Student: The target is Holliday junction resolvase: MSNKKIGNDFESEFCEILSKNGFWVHNLAQNQTGQPADVIAVRDGGSFLIDCKVCSTGRFQLKRIEENQQLAMQHWLDMGNDEAWFALKVNDEILMIPYRRLLYAKERQSILNIDEIYERGVLLEDWVDNDY

The starting nanobody is: QVQLQESGGGLVQPGGSLRLSCTASESDIYFNQDGWYRQISGKERELVARIRNLMREADYSDSVKGRFTITRDNTKNTVYLQMNSLKRGDTAVYYCNASFYENGQRQEIWGQGTQVTVSS

Folding the sequences together gives this model.
């Protein structure tokens, strides 16, 4: 199974979970490389720009945050949004990590190991509750 | 360690206004909630206003509804409390508070407090 197929399956799974949790969600990942992010979602007046990454090894190479994604997420923030997000699939769990938290790490190291991912991430089930 | 710094307190006459500010020191932490609490002399610290940042939802205590407004400026990493139509009963030390999620747990940090005195 190709990395593109694995990523597309995760993006679809993620969007289904958000939809079941009351989000209006649009999966952008149908397009080729160069898309600014994989998902745009809205709920209760909140707007979310989200990129999805599968972390099969339990390690996240920070270079996977590509320059076009950084530009798009920075533009999202410049327009007055509070944050942009990464959804990381690790150990059959989904962790939500703020873009700025990953950018901060990228300036200081090459990889987030599994402990660092869990340290910084919010489990999706907690994230959707908006009261974590 | 990230720190919160309040400013904007002071002396004001009844019916007046003040704007409190709370700025977080530079960090990689995303605060999912910001809030203002106050401690009136001789009483327990009480919630004044809270904003949940993921959905931008604000809650207010009944005693301040319609008079106080909480807002956040993302570009300055600062939360504000606009206090209008101030009353003598609003005299208190005001504390900003922020929460975040780390290591699977909700964490909180507090500012040092700023005095608001409503007196003629």
């Amino acid at each position: 199974m190709s990395n593109k197929k694995i990523g597309n399956d995760f993006e679809s799974e993620f969007c289904e979970i958000l939809s079941k949790n009351g989000f209006w969600v649009h999966n952008l990942a149908q397009n080729q490389t160069g898309q600014p992010a994989d998902v745009i979602a809205v709920r209760d007046g909140g707007s979310f720009l989200i990129d999805c990454k599968v972390c099969s090894t339990g390690r996240f190479q920070l270079k996977r945050i590509e320059e076009n994604q950084q530009l798009a997420m920075q533009h999202w923030l410049d327009m007055g949004n509070d944050e942009a997000w990464f959804a990381l699939k690790v150990n059959d769990e989904i962790l939500m990590i703020p873009y700025r938290r990953l950018l901060y790490a990228k300036e200081r190291q090459s990889i987030l190991n599994i402990d660092e991912i869990y340290e910084r991430g919010v489990l999706l089930e907690d994230w959707v509750d908006n009261d974590y | 360690q990230v720190q919160l710094q309040e400013s904007g307190g002071g002396l004001v006459q009844p019916g007046g206004s003040l704007r409190l500010s709370c700025t977080a020191s530079e960090s990689d932490i995303y605060f999912n909630q910001d809030g203002w609490y106050r401690q009136i002399s001789g009483k327990e610290r009480e919630l004044v206003a809270r904003i949940r940042n993921l959905m931008r939802e604000a809650d207010y205590s009944d005693s301040v509804k319609g008079r106080f407004t909480i807002t956040r400026d993302n570009t300055k990493n600062t939360v504000y409390l606009q206090m209008n139509s101030l009353k003598r009963g609003d005299t208190a030390v005001y504390y900003c508070n922020a929460s975040f999620y780390e290591n699977g747990q909700r964490q909180e940090i507090w500012g040092q407090g700023t005095q608001v005195t409503v007196s003629s």

Tutor: Every structure and binding outcome here is predicted rather than measured.

Student: Numbering sequentially along each chain, what does changing binder Asn32 to Tyr do?

Tutor: In CDR1, Asn32 rests against target Tyr132 and hydrogen-bonds to its backbone. Predicted binding is improved, and this mutant becomes the parent sequence. The new ring lies against target Trp85 and Val122, probably burying more nonpolar surface.

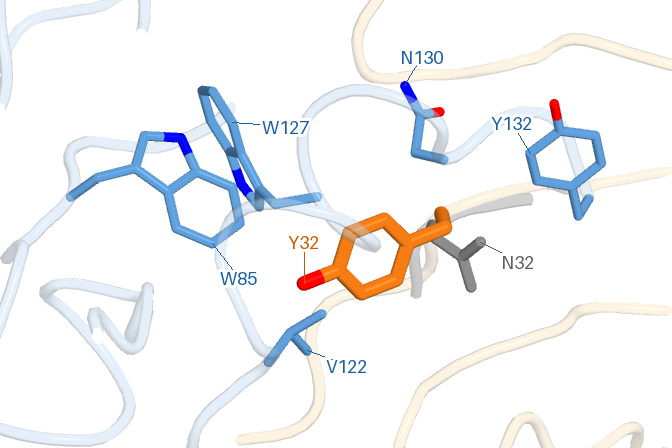
Asn32 to Tyr, with the old side chain gray, the new one orange, and target Trp85, Val122, Trp127, Asn130 and Tyr132 blue. The close-ups each come from a single predicted structure, whose polar contacts are dashed; the description keeps to bonds found in a majority of the models.

Student: And Glu102 to Arg in CDR3?

Tutor: Glu102 forms a salt bridge with target Arg101 but sits near the like-charged target Glu119. The predicted loss is large. Arginine pairs with Glu119, but the pose shifts and binder Asp28 loses target Arg101, which may outweigh the new pairing.

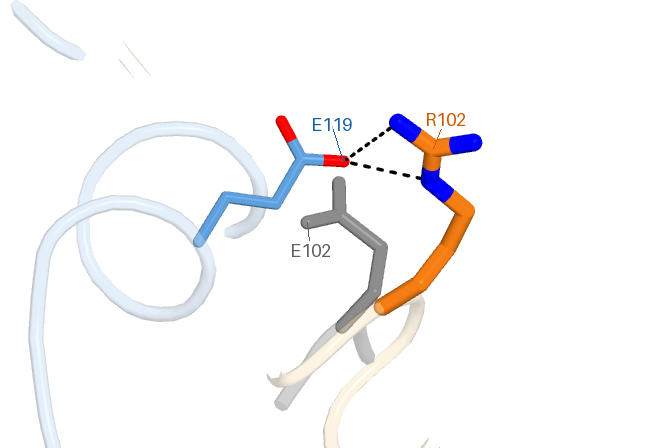
Glu102 to Arg beside target Glu119, with the old binder overlaid on the new pose.

Student: What about Tyr32 to Gln, Asn53 to Lys and Tyr101 to Leu together?

Tutor: Both tyrosines contact target Val122, Tyr32 also meets target Trp85, and Asn53 grazes target Asp82. Predicted binding is sharply reduced. No reliable pose emerges; losing two rings could matter, but no single substitution can be blamed.

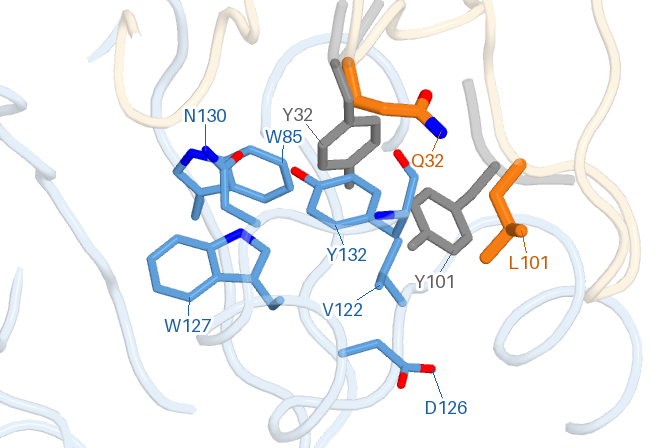
Tyr32 to Gln and Tyr101 to Leu, near target Trp85, Val122 and Asp126.

Student: Leu54 to Tyr, in CDR2?

Tutor: Leu54 nestles among target Phe48, Trp85 and Trp127. Predicted binding is essentially unchanged, so leucine stays. Tyrosine keeps Phe48 and adds a backbone hydrogen bond to target Asp82, perhaps offsetting the lost packing.

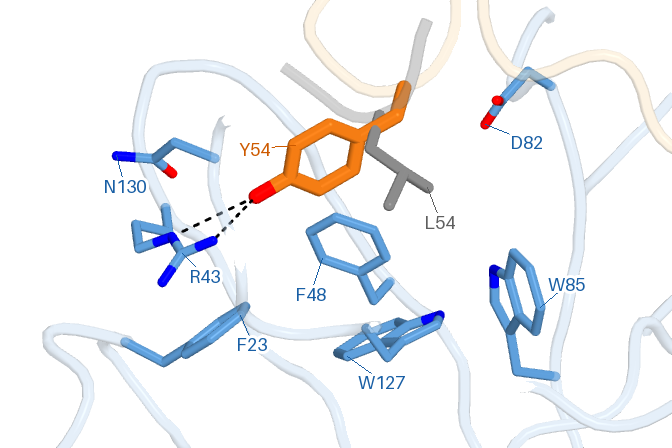
Leu54 to Tyr, with target Phe48, Asp82, Trp85 and Trp127.

Student: How does Asp28 to Leu fare?

Tutor: This CDR1 aspartate lies against target Arg101 and Tyr104, forming a salt bridge with the arginine. The substitution is predicted to be very harmful. The binder cannot be placed confidently, which suggests that the charge helps anchor it.

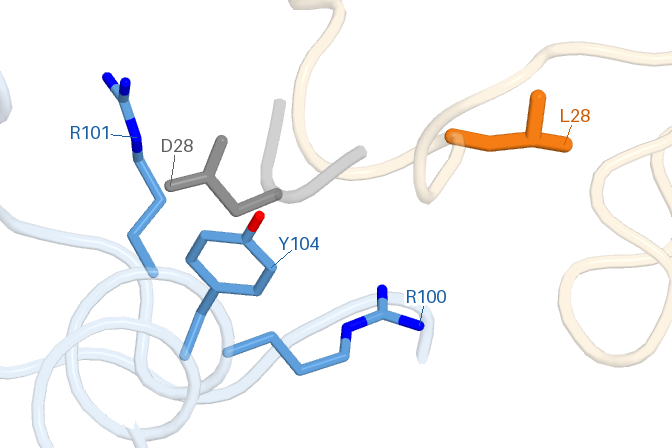
Asp28 to Leu, overlaid on the earlier pose beside target Arg100, Arg101 and Tyr104.

Student: What about Glu102 to His?

Tutor: This replaces the acid paired with target Arg101, and is predicted to impair binding severely. Histidine leans on target Glu119 instead, apparently a poor exchange.

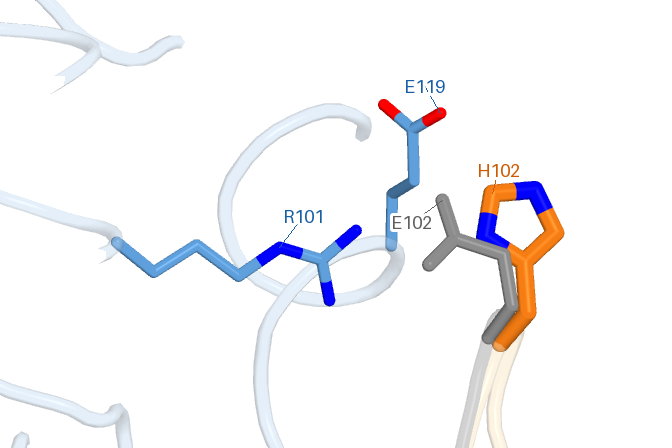
Glu102 to His, with target Arg101 and Glu119.

Student: And Glu102 to Asp?

Tutor: That shortens the same partner of target Arg101. Again there is a large predicted loss, although the salt bridge survives, so glutamate's reach may matter as well as its charge. As with histidine, binder Tyr32 leaves target Trp85, but that also happens harmlessly with Leu54 to Tyr, so the contacts don't fully explain it.

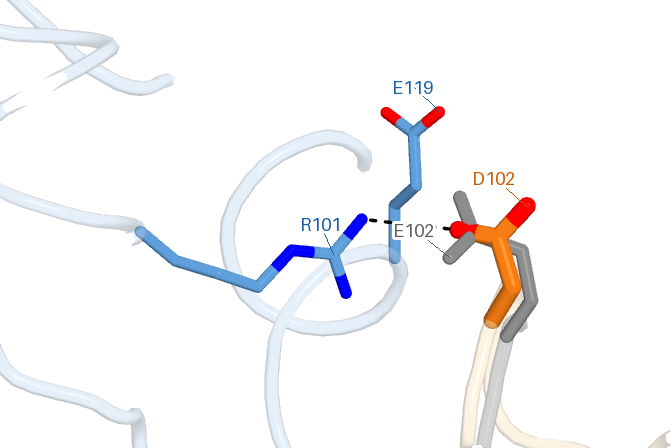
Glu102 to Asp, with target Arg101 and Glu119.

Student: What does Glu57 to Lys do?

Tutor: Glu57, in CDR2, has no consistent target partner. Predicted binding is improved, and Lys57 joins the parent sequence. Lysine has no consistent partner either, so contacts don't explain the gain; longer-range attraction to the acidic target is one possibility.

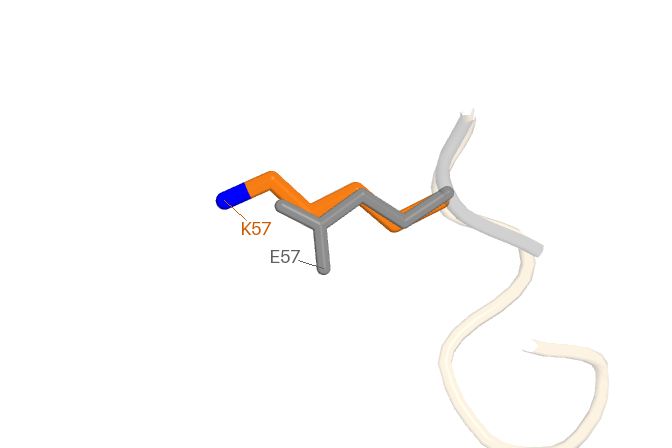
Glu57 to Lys, with no target residue near enough to draw.

Student: Asn103 to Tyr, in CDR3?

Tutor: Asn103 shares a backbone-to-backbone hydrogen bond with target Glu119. Predicted binding is reduced. Tyrosine touches Glu119 without that bond, perhaps because its bulk displaces the loop.

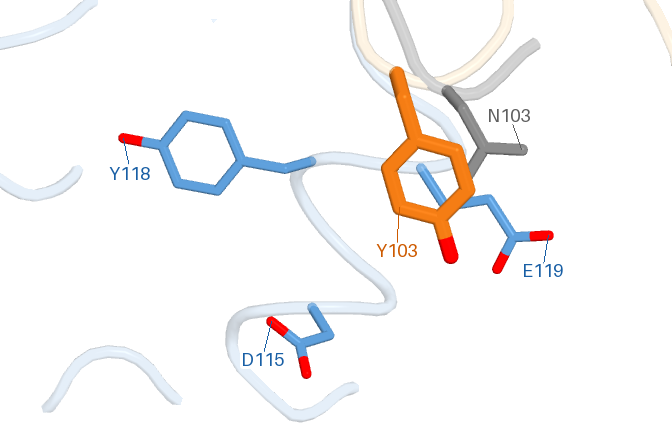
Asn103 to Tyr, with target Asp115, Tyr118 and Glu119.

Student: What about Asp28 to Thr?

Tutor: Asp28 still pairs with target Arg101 beside target Tyr104. The substitution is predicted to be harmful. Threonine touches both, plus target Arg100, but packing apparently cannot replace the salt bridge.

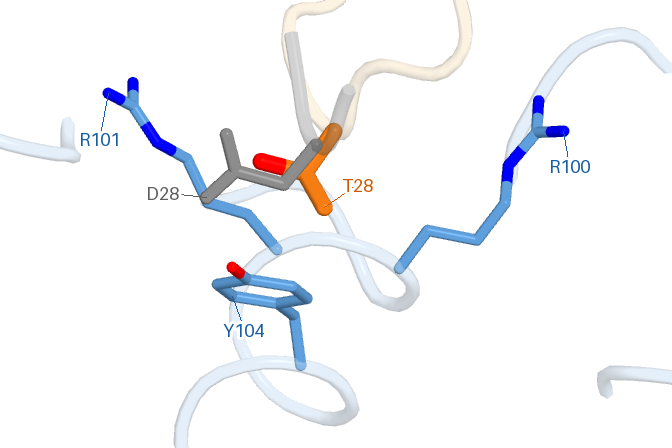
Asp28 to Thr, with target Arg100, Arg101 and Tyr104.

Student: And Asp28 to Arg, Tyr30 to Trp and Arg56 to Pro together?

Tutor: Asp28 holds that salt bridge. Tyr30 hydrogen-bonds to target Asp82 and lies against target Glu83, Trp85 and Pro98, while Arg56 hydrogen-bonds to target Asn81. Predicted binding is greatly reduced, with no dependable pose. Charge repulsion, a larger ring or proline's rigidity could each contribute.

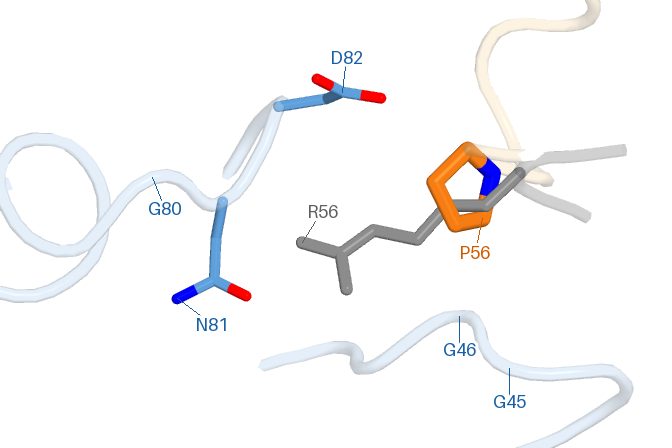
Arg56 to Pro, with target Gly80, Asn81 and Asp82.

Student: How about Met55 to Gly?

Tutor: This CDR2 methionine rests on target Asn130. Removing it brings a predicted loss. Glycine only skims target Arg43 through Gly46 and Phe48, probably leaving space unfilled and the loop looser.

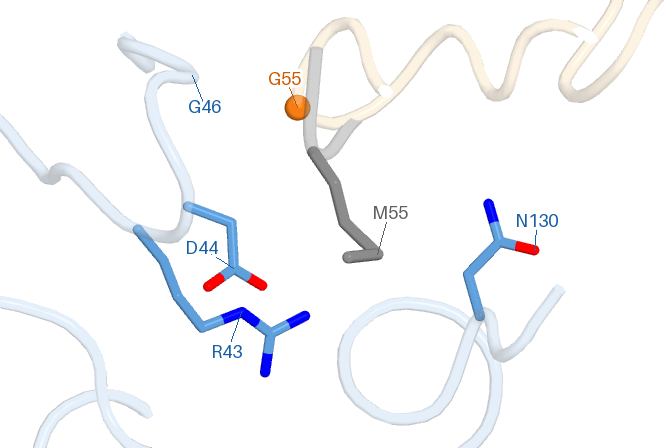
Met55 to Gly, with target Arg43, Asp44, Gly46 and Asn130.

Student: What of Asp28 to Val, Tyr101 to Phe and Arg106 to Lys?

Tutor: Asp28 pairs with target Arg101; in CDR3, Tyr101 contacts target Val122 and Tyr132, and Arg106 brushes target Asp131. The combination is predicted to impair binding. Valine retains only target Tyr104, phenylalanine keeps its partners and adds target Asp126, and lysine has no lasting contact. The missing salt bridge is a plausible cause, though it isn't isolated here.

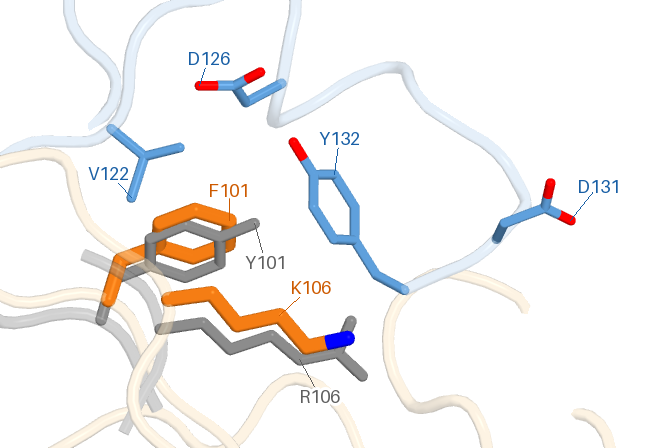
Tyr101 to Phe and Arg106 to Lys, with target Val122, Asp126, Asp131 and Tyr132.

Student: And Asn103 to Leu?

Tutor: Asn103 makes that backbone bond to target Glu119. Predicted binding is reduced. Like tyrosine, leucine touches Glu119 but loses the bond, suggesting that asparagine supports the loop shape it requires.

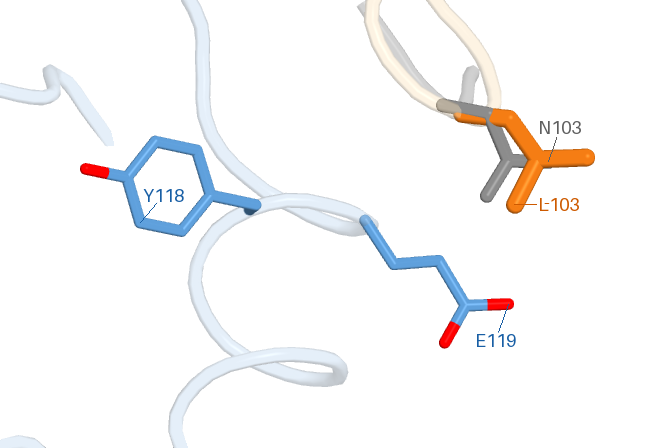
Asn103 to Leu, with target Tyr118 and Glu119.

Student: What about Asn53 to Gly, Glu102 to Arg and Gly104 to Val?

Tutor: Asn53 grazes target Asp82, Glu102 pairs with target Arg101, and Gly104 hardly reaches target Tyr118 and Gly121. The result is a predicted gain, and all three enter the parent sequence. Valine settles against target Tyr118 and Leu123, glycine skims target Asn130 and Asp131, and arginine just brushes target Glu119. New nonpolar packing or a freer CDR2 may compensate for an arginine predicted to be very harmful alone, but their contributions cannot be separated.

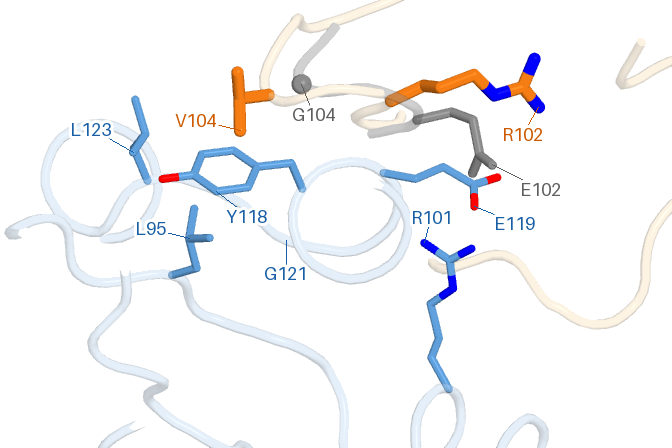
Gly104 to Val and Glu102 to Arg, with target Arg101, Tyr118, Glu119 and Leu123.

Student: And Tyr32 to Ile, Tyr101 to Lys and Val104 to Ile?

Tutor: Tyr32 now contacts target Trp85, Val122 and Asn130; Tyr101 meets target Val122 and Asp126; Val104 covers target Tyr118 and Leu123. The predicted loss is large. Ile32 contacts only target Tyr132, Lys101 keeps Val122 and forms a salt bridge with Asp126, and Ile104 keeps valine's partners. Lost aromatic packing may outweigh the new charge pair.

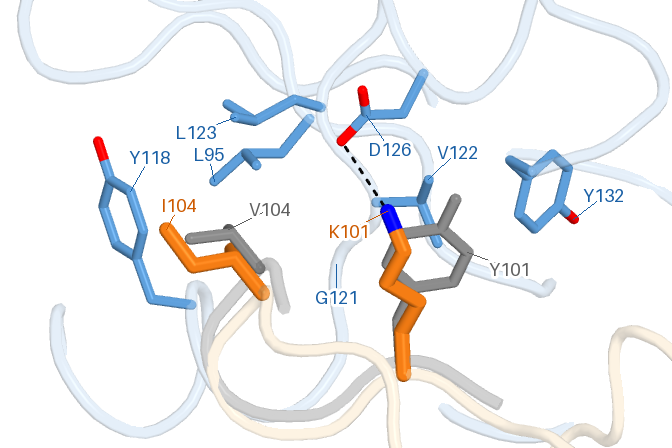
Tyr101 to Lys and Val104 to Ile, with target Tyr118, Val122, Leu123 and Asp126.

Student: Which design is best overall?

Tutor: The one carrying Asn32 to Tyr, Asn53 to Gly, Glu57 to Lys, Glu102 to Arg and Gly104 to Val. Its predicted binding is greatly improved over the start, and its interface is confidently modelled.

Its sequence is: QVQLQESGGGLVQPGGSLRLSCTASESDIYFYQDGWYRQISGKERELVARIRGLMRKADYSDSVKGRFTITRDNTKNTVYLQMNSLKRGDTAVYYCNASFYRNVQRQEIWGQGTQVTVSS

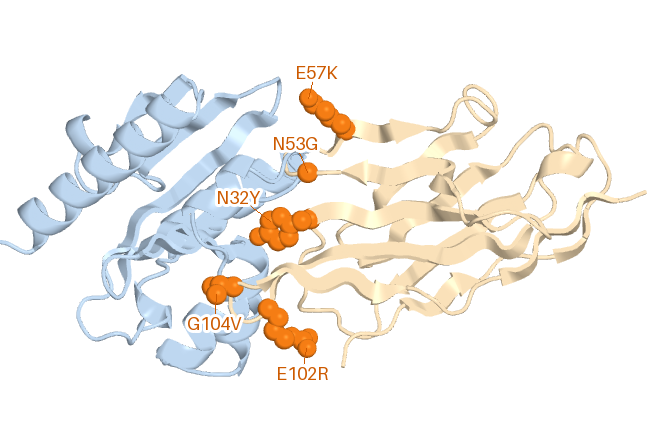
The final complex, with the target pale blue, the binder pale orange and side chains that differ from the start as orange spheres.

Student: So what does this target want from a binder?

Tutor: The predictions favor a nonpolar core with polar partners around it. Binder Tyr30, Tyr32 and Leu54 surround target Trp85, both Tyr32 and Tyr101 cover target Val122, and Met55 joins Leu54 against target Phe48. That suggests aromatic rings at 30, 32 and 101, though only 32 is tested alone, and sizeable hydrophobic side chains at 54 and 55. Val104 extends the packing to target Tyr118 and Leu123.

Around this core, they favor binder Asp28 facing target Arg101, Asn103 for its backbone bond to target Glu119, and lysine over glutamate at 57. Binder Tyr30, Arg56 and Asn74 supply polar partners for target Asp82.

They disfavor removing the acid at 28, stripping the side chain from 55, putting bulky residues at 103, and combinations that replace both rings at 32 and 101. Every lone substitution tried at Glu102 is predicted to be very harmful, yet arginine is accommodated alongside Gly53 and Val104, so that position is best judged in combination.